# Side-chain replacements in a nanobody against a bacterial GIY-YIG domain protein

The target was a bacterial GIY-YIG domain-containing protein, possibly one domain of a longer chain. The site comprised a strand, a neighboring helix and the C-terminal region.

Target sequence: MYFLYILRSIKNGMFYIGSTNNLERRIAEHNSNRSRYTKNKGPFELSYKEEYNTNSEAKKREYYLKSLKSKKVIEKLINGPIV

Starting nanobody (VHH) sequence: EVQLVESGGGVVQPGGSLRLSCAASGFTISLSGLYWYRQAAGIERELIASIYSDGSSSYVDSVKGRFTISRDNSENTMYLQMNSLRAEDTGLYYCAKLQLERADRRVRRYRVSNVWGQGTLVTVSS

Predicted starting complex, target first:
Amino acid sequence: MYFLYILRSIKNGMFYIGSTNNLERRIAEHNSNRSRYTKNKGPFELSYKEEYNTNSEAKKREYYLKSLKSKKVIEKLINGPIV
Amino acid sequence: EVQLVESGGGVVQPGGSLRLSCAASGFTISLSGLYWYRQAAGIERELIASIYSDGSSSYVDSVKGRFTISRDNSENTMYLQMNSLRAEDTGLYYCAKLQLERADRRVRRYRVSNVWGQGTLVTVSS
Repeated sequence: MYFLYILRSIKNGMFYIGSTNNLERRIAEHNSNRSRYTKNKGPFELSYKEEYNTNSEAKKREYYLKSLKSKKVIEKLINGPIV
Repeated sequence: EVQLVESGGGVVQPGGSLRLSCAASGFTISLSGLYWYRQAAGIERELIASIYSDGSSSYVDSVKGRFTISRDNSENTMYLQMNSLRAEDTGLYYCAKLQLERADRRVRRYRVSNVWGQGTLVTVSS
């Protein structure tokens, strides 16, 4: 099982998008300052996830969402109506 | 029904210790991520410690080395051992359970909707 995930920094309210095969471990890494991408930006809360059967699907989704560079799209995923 | 009940808060002097408890009902604590948060007056709540289903834990830098998160699966209870307390540790301490809700009927998309306890007050003052 592979995951697309979105974290929210409690410190600055920014969203961080990633993908992993072990969501709990990845969140622990971000919250222990062991990720260069998110160093000194924590702590983080999980805000959203998607599940995929393959790493390729999760990675494609991650890159797509990052490419949009849109806080509004991310906020709609987290807080929008149930579809 | 999922419920979390914190206890063990109180008034202590700087350098003192407290042990907080989070009694859980309606779910098995070893199967879920569990968290401690705190909230000082006028500030948004802050994640301070996590324990994951595999038993591993993480801490924010401000409490690392002073606080220890743990659980007792037979009592379905999580703990926070707080040592070397300082005035800045004063606040309401909440436990929270990670909970996910389906956000889309067709695809596996999920939002986080944590379950919270009521909080227990910790006051560190001389």

Residues are numbered sequentially along each chain, without an antibody numbering scheme. All structures and binding changes were predicted computationally, and none was measured in the lab.

In the starting model, the binder's third complementarity-determining region (CDR3) ran along target Leu46 to Glu51 and reached the C-terminal tail. CDR2 faced the helix bearing target Glu24 and Ala28, while framework residues met target Asn33, Pro43 and Glu45.

## 1. Tyr110Asn and Arg111Gln

With Tyr110Asn and Arg111Gln in CDR3, predicted binding went down sharply from the starting design. Binder Tyr110 had rested against target Lys49 and Glu51, while Arg111 had hydrogen-bonded to the target backbone at Leu77, Ile78, Gly80 and Pro81. The variant could not be placed reliably, and neither replacement could be blamed alone.

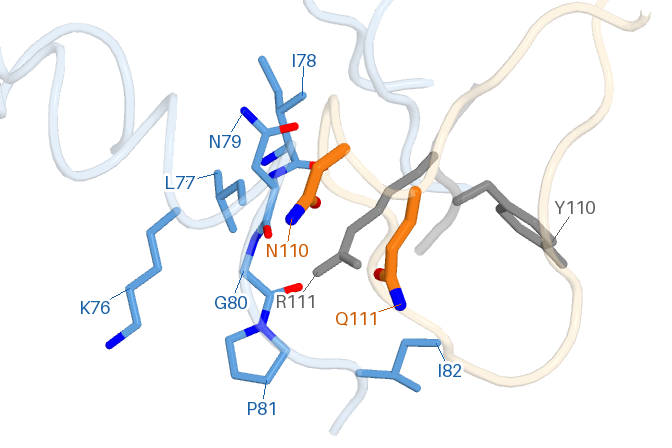
Tyr110Asn and Arg111Gln are laid onto the earlier design's pose, with old side chains gray, new ones orange and target Lys76 to Ile82 blue. In every panel, a dashed line is a polar contact in that particular model; the discussion ignores those that don't recur across predictions.

## 2. Arg109Trp and Tyr110Glu

For Arg109Trp and Tyr110Glu in CDR3, the computed verdict was strongly unfavorable. Binder Arg109 had contacted target Tyr48 and formed a salt bridge with Glu50, despite lying near Arg61. No dependable pose emerged. Losing that bridge and bringing a negative charge toward target Glu51 were both plausible causes.

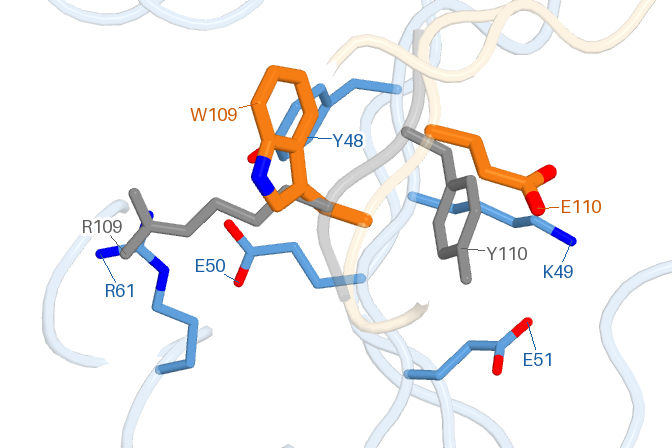
Arg109Trp and Tyr110Glu are shown with target Tyr48 to Glu51 and Arg61.

## 3. Asp104Lys and Tyr110Lys

The predicted effect of Asp104Lys and Tyr110Lys in CDR3 was highly unfavorable for binding. Binder Asp104 had lain against target Val83, and Tyr110 against target Lys49. A lysine at position 110 might have repelled Lys49, but the modelled complex was too uncertain to show this.

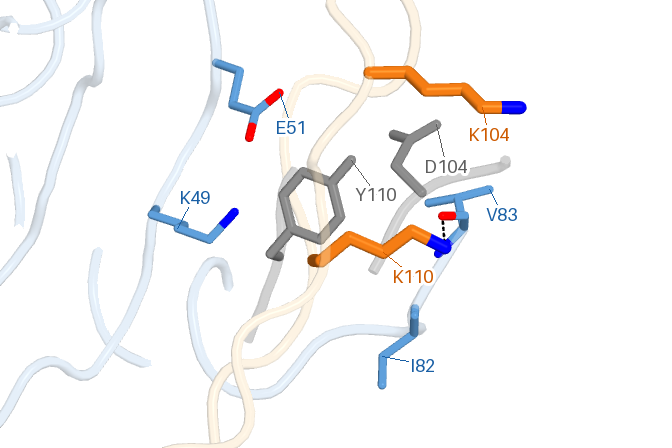
Asp104Lys and Tyr110Lys are shown with target Lys49, Glu51, Ile82 and Val83.

## 4. Arg108Ile and Tyr110Gln

With Arg108Ile and Tyr110Gln in CDR3, the binder's modelled hold loosened greatly. Binder Arg108 had contacted target Met1, paired its backbone with Glu51 and hydrogen-bonded to Asn53. The variant had no well-defined position on the target. Isoleucine lacks arginine's reach and polar tip, and glutamine lacks tyrosine's ring, so either could have unsettled the strand pairing.

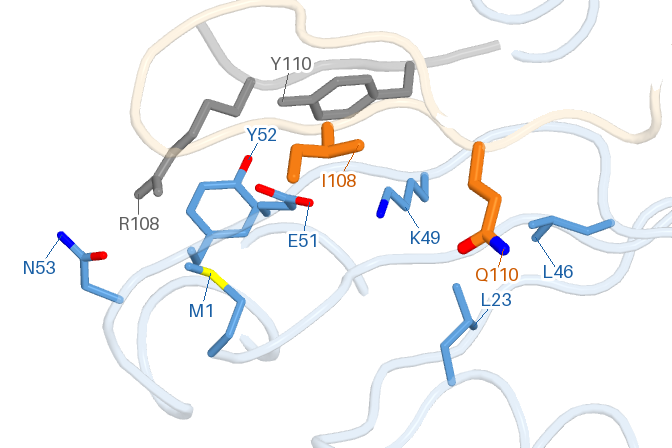
Arg108Ile and Tyr110Gln are laid onto the earlier design's pose near target Met1, Lys49, Glu51 and Asn53.

## 5. Ser58Thr and Asp104Arg

Ser58Thr in CDR2 and Asp104Arg in CDR3 were predicted to give a tighter binder than the starting design. Binder Ser58 had only grazed target Ala28 and Asn31, whereas Thr58 settled against both. Arg104 kept little of the former contact with target Val83. Threonine's extra methyl group may have improved the fit to the helix, although this trial did not separate the replacements. Both were carried forward.

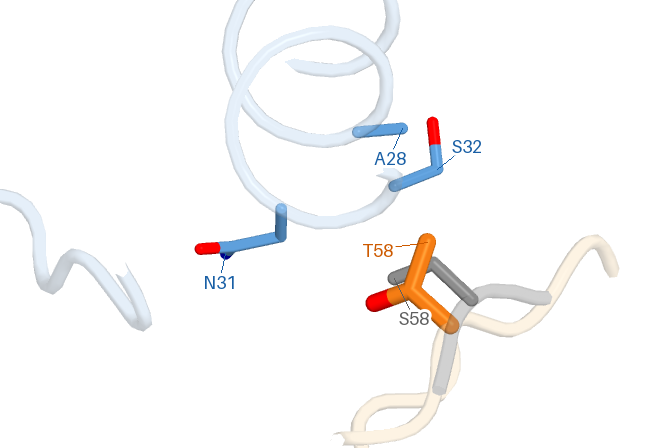
Ser58Thr is shown with target Ala28, Asn31 and Ser32.

## 6. Ala103Leu

With Ala103Leu in CDR3, predicted binding went up, and the replacement was kept. Binder Leu103 lay against target Ile82, while the backbone hydrogen bonds from binder positions 103 and 105 to target Val83 disappeared. Among other shifts, binder Gly33 gained a hydrogen bond to target Glu24, and Arg111 gained one to the target backbone at Lys76. The hydrophobic contact and these adjustments apparently outweighed the losses.

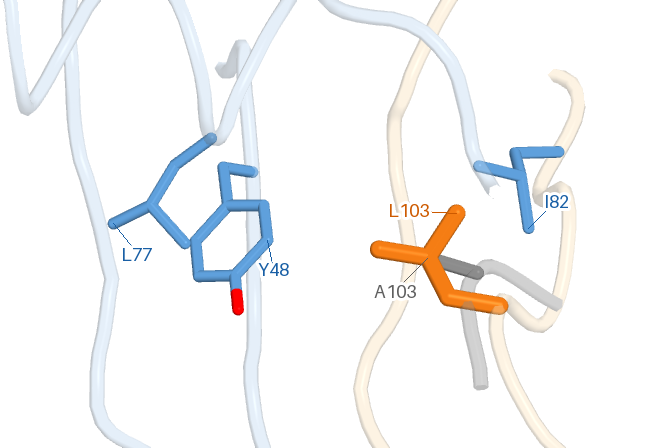
Ala103Leu is shown with target Tyr48, Leu77 and Ile82.

## 7. Tyr52Gln

For Tyr52Gln in CDR2, the computed verdict was strongly unfavorable relative to the best design so far. Binder Tyr52 had covered target Glu24 and Ala28, and without it no reliable complex was obtained. This single replacement suggested that the helix suited a broad aromatic ring better than a flexible amide.

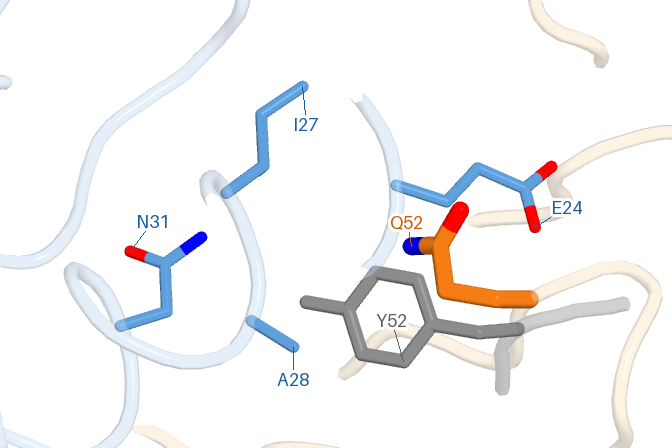
Tyr52Gln is shown with target Glu24, Ile27, Ala28 and Asn31.

## 8. Tyr110Leu and Val112Leu

Tyr110Leu and Val112Leu in CDR3 had a very unfavorable effect on predicted binding. Binder Tyr110 and Val112 had formed backbone hydrogen bonds with target Lys49 and Ser47, respectively. The variant's placement was uncertain. Leucine is less inclined to form strands than either original residue, so hydrophobicity alone may have been insufficient here.

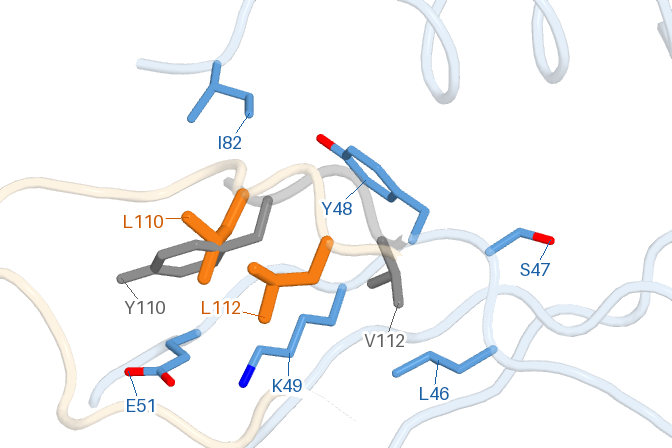
Tyr110Leu and Val112Leu are shown with target Leu46 to Lys49, Glu51 and Ile82.

## 9. Thr58Gln and Leu103Phe

With Thr58Gln in CDR2 and Leu103Phe in CDR3, the modelled hold loosened substantially. Binder Thr58 had fitted against target Ala28 and Asn31, and Leu103 against target Ile82. Both new side chains were larger and might have crowded the interface, but there was no trustworthy pose in which to check.

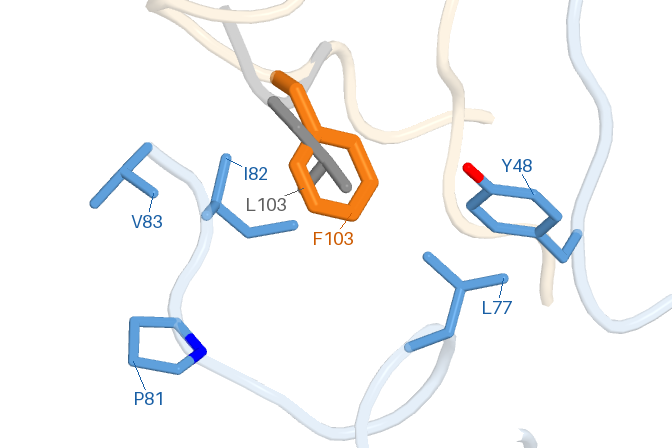
Leu103Phe is shown with target Tyr48, Leu77 and Pro81 to Val83.

## 10. Arg111Met

Arg111Met in CDR3 was expected to give a far looser binder than the best design so far. Binder Arg111 had hydrogen-bonded to the target backbone at Lys76, Leu77, Ile78 and Gly80. Methionine merely brushed that region, and binder Val112 lost its backbone bond to target Ser47. Helix C-termini expose carbonyl oxygens, which probably suited arginine's positive charge and hydrogen-bond donors. The methionine side chain offers neither.

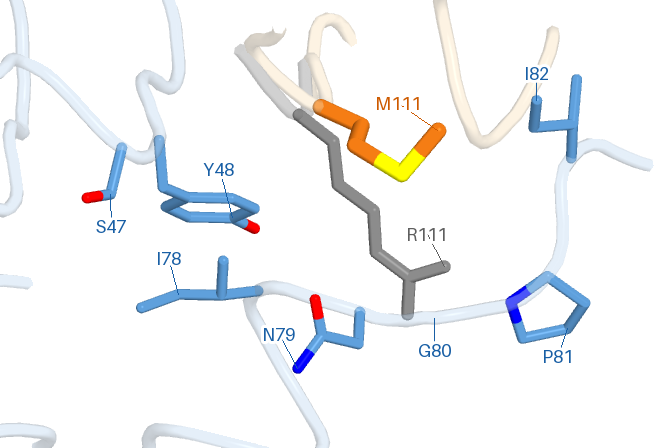
Arg111Met is shown with target Ser47, Tyr48 and Ile78 to Ile82.

## 11. Asp54His and Arg111His

After Asp54His in CDR2 and Arg111His in CDR3, predicted binding fell steeply. Binder His54 contacted target Glu24 and Arg25, where aspartate had scarcely reached Glu24. His111, however, retained only the hydrogen bond to target Ile78. Histidine was probably too short to reproduce the arginine network, although the contribution of His54 remained unknown.

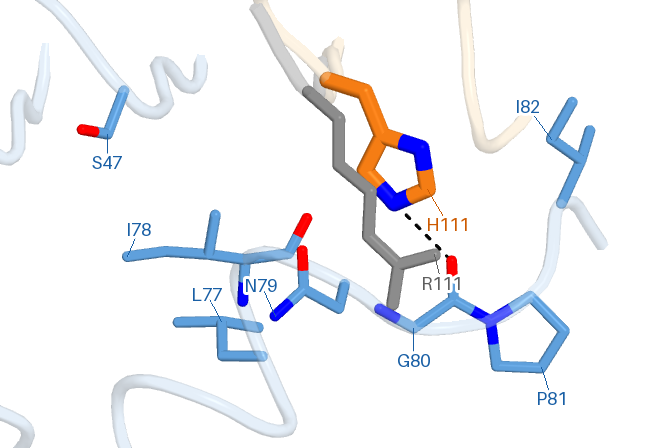
Arg111His is shown with target Ser47 and Leu77 to Ile82.

## 12. Leu100Tyr and Glu101Ile

For Leu100Tyr and Glu101Ile in CDR3, the computed verdict was favorable, and both were carried forward. Binder Tyr100 preserved leucine's contact with target Lys49 and also reached Leu46. Binder Ile101 met target Ile82 as glutamate had, but with a nonpolar side chain. Either replacement could have helped by covering hydrophobic surface.

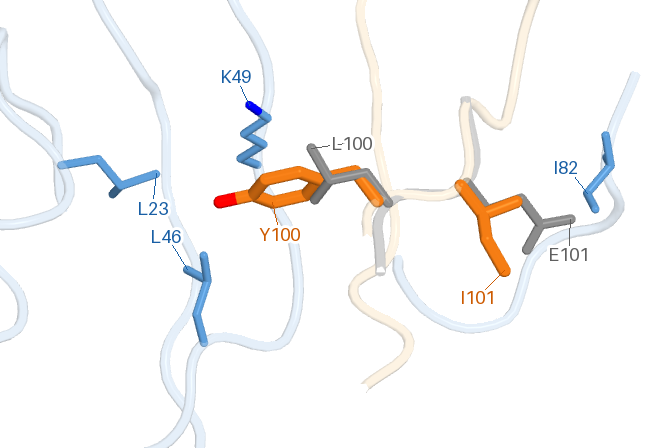
Leu100Tyr and Glu101Ile are shown with target Leu23, Leu46, Lys49 and Ile82.

## 13. Tyr110Val and Arg111Lys

The predicted effect of Tyr110Val and Arg111Lys in CDR3 was strongly unfavorable. Binder Val110 stayed paired with target Lys49 but lost the contact with Glu51. Lys111 kept the hydrogen bond to target Gly80 but not to Ile78, and binder Arg108 lost its bond to target Asn53. Preserving backbone pairing and positive charge thus appeared insufficient.

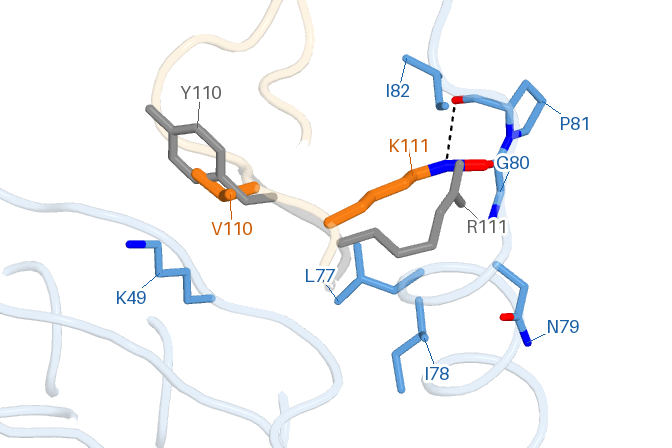
Tyr110Val and Arg111Lys are shown with target Lys49 and Leu77 to Ile82.

## 14. Arg102Pro

With Arg102Pro in CDR3, the modelled hold loosened. Binder Arg102 had made only marginal contact with target Ile82, and proline made no persistent contact, so the contacts explained little. Proline's restricted backbone may have altered the loop's shape.

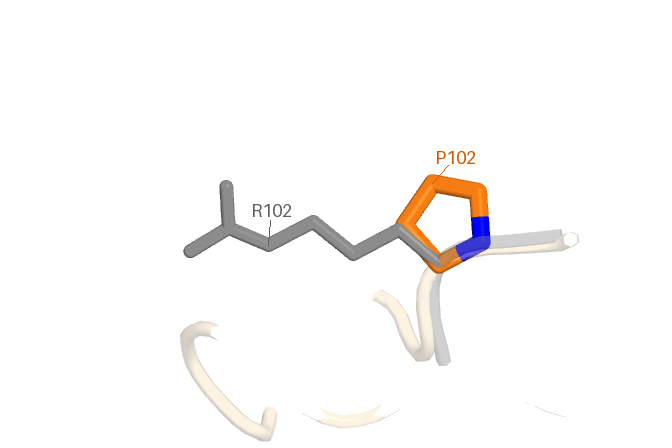
Arg102Pro is shown with no target residue close enough to be drawn.

## 15. Thr58Ser and Tyr100Phe

Thr58Ser in CDR2 and Tyr100Phe in CDR3 were predicted to give a looser binder than the best design so far. Binder Ser58 retained contact with target Asn31 but lost Ala28, while Phe100 still met target Leu46 and Lys49. This was consistent with a useful threonine methyl group, although loss of the tyrosine hydroxyl could also have mattered.

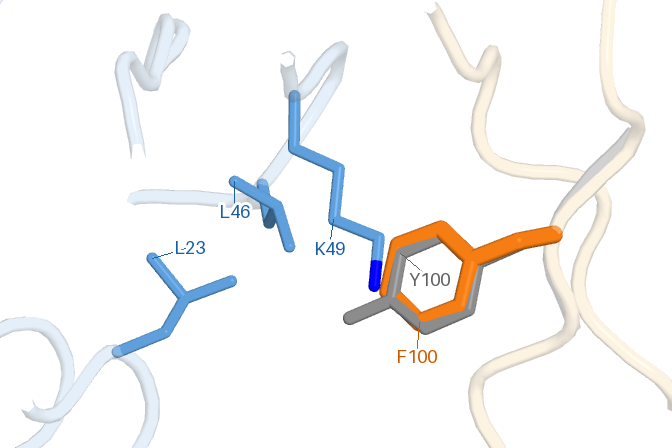
Tyr100Phe is shown with target Leu23, Leu46 and Lys49.

## 16. Tyr100Asp and Arg111Lys

With Tyr100Asp and Arg111Lys in CDR3, predicted binding dropped sharply. Binder Asp100 formed a salt bridge with target Lys49 but no longer reached Leu46. Lys111 hydrogen-bonded to target Asn79 in place of the backbone at Ile78 and Gly80. The new polar interactions apparently could not make up for the lost ring and backbone bonds.

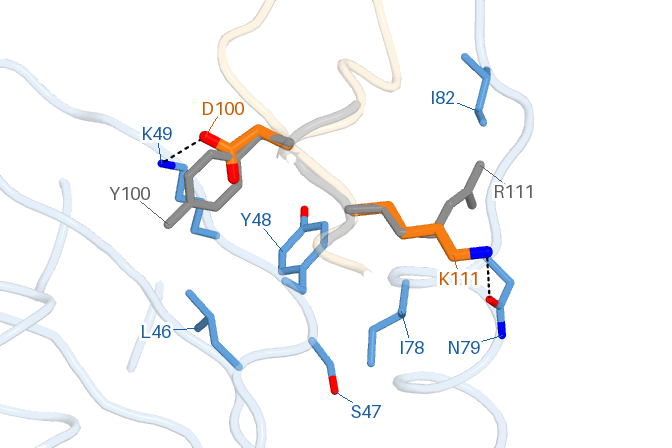
Tyr100Asp and Arg111Lys are shown with target Leu46 to Lys49, Ile78, Asn79 and Ile82.

## 17. Val112Trp

For Val112Trp in CDR3, the computed verdict was highly unfavorable. Binder Val112 had nestled against target Leu46 and Ser47 and paired with the Ser47 backbone. The variant yielded no credible arrangement. The position probably had little spare room, an inference also compatible with the earlier trial containing Val112Leu.

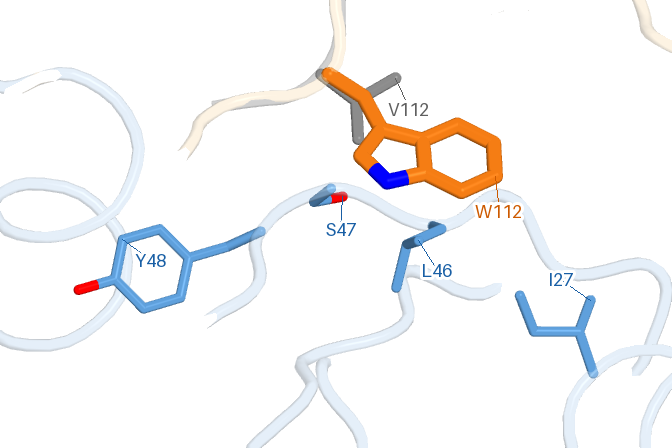
Val112Trp is shown with target Ile27 and Leu46 to Tyr48.

## 18. Tyr52Ala and Ser53Met

Tyr52Ala and Ser53Met in CDR2 had a strongly unfavorable effect on predicted binding. Binder Tyr52 had covered target Glu24 and Ala28, and Ser53 had hydrogen-bonded to Glu24. Both new residues only skimmed Glu24. Binder Gly33 also lost its bond to that residue, and Thr58 lost contact with target Ala28, suggesting a wider retreat from the helix.

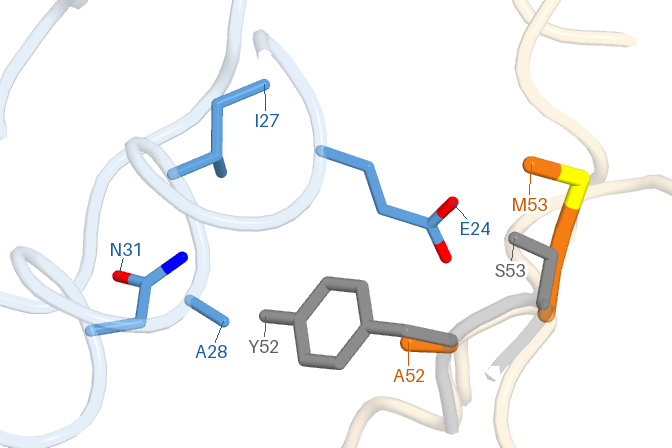
Tyr52Ala and Ser53Met are shown with target Glu24, Ile27, Ala28 and Asn31.

## Final design

The best design overall came from trial 12 and carried Ser58Thr, Leu100Tyr, Glu101Ile, Ala103Leu and Asp104Arg. Its predicted binding was far better than at the start, and its interface was modelled with confidence. In this model, binder Leu103 lay against target Tyr48, and the backbone bonds from Leu103 and Arg105 to target Val83 were present again.

Final sequence: EVQLVESGGGVVQPGGSLRLSCAASGFTISLSGLYWYRQAAGIERELIASIYSDGSSTYVDSVKGRFTISRDNSENTMYLQMNSLRAEDTGLYYCAKLQYIRLRRRVRRYRVSNVWGQGTLVTVSS

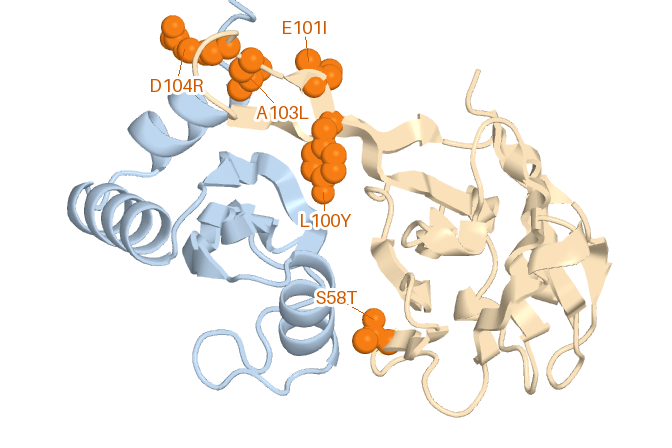
The final complex is shown with the target pale blue, the binder pale orange and side chains that differ from the start as orange spheres.

## What the predictions favored

The predictions favored a CDR3 that paired with the target strand through binder Arg108, Tyr110 and Val112, with Arg109 forming a salt bridge to target Glu50. Single replacements supported arginine at binder position 111 for the backbone around target Ile78 and Gly80, compact valine at 112, and leucine over alanine at 103. Tyrosine appeared preferable at 110, although it was never replaced alone.

At the target helix, the models favored an aromatic ring at binder position 52, accompanied by a small hydrogen-bonding residue at 53 for target Glu24. Support for that serine, and for binder Thr58, Tyr100 and Ile101, came only from paired replacements.

The predictions argued against bulk at binder position 112, proline at 102 and removal of the rings at 52 or 110. Every variant lacking Arg111 fared far worse in the models, including those in which lysine preserved its charge.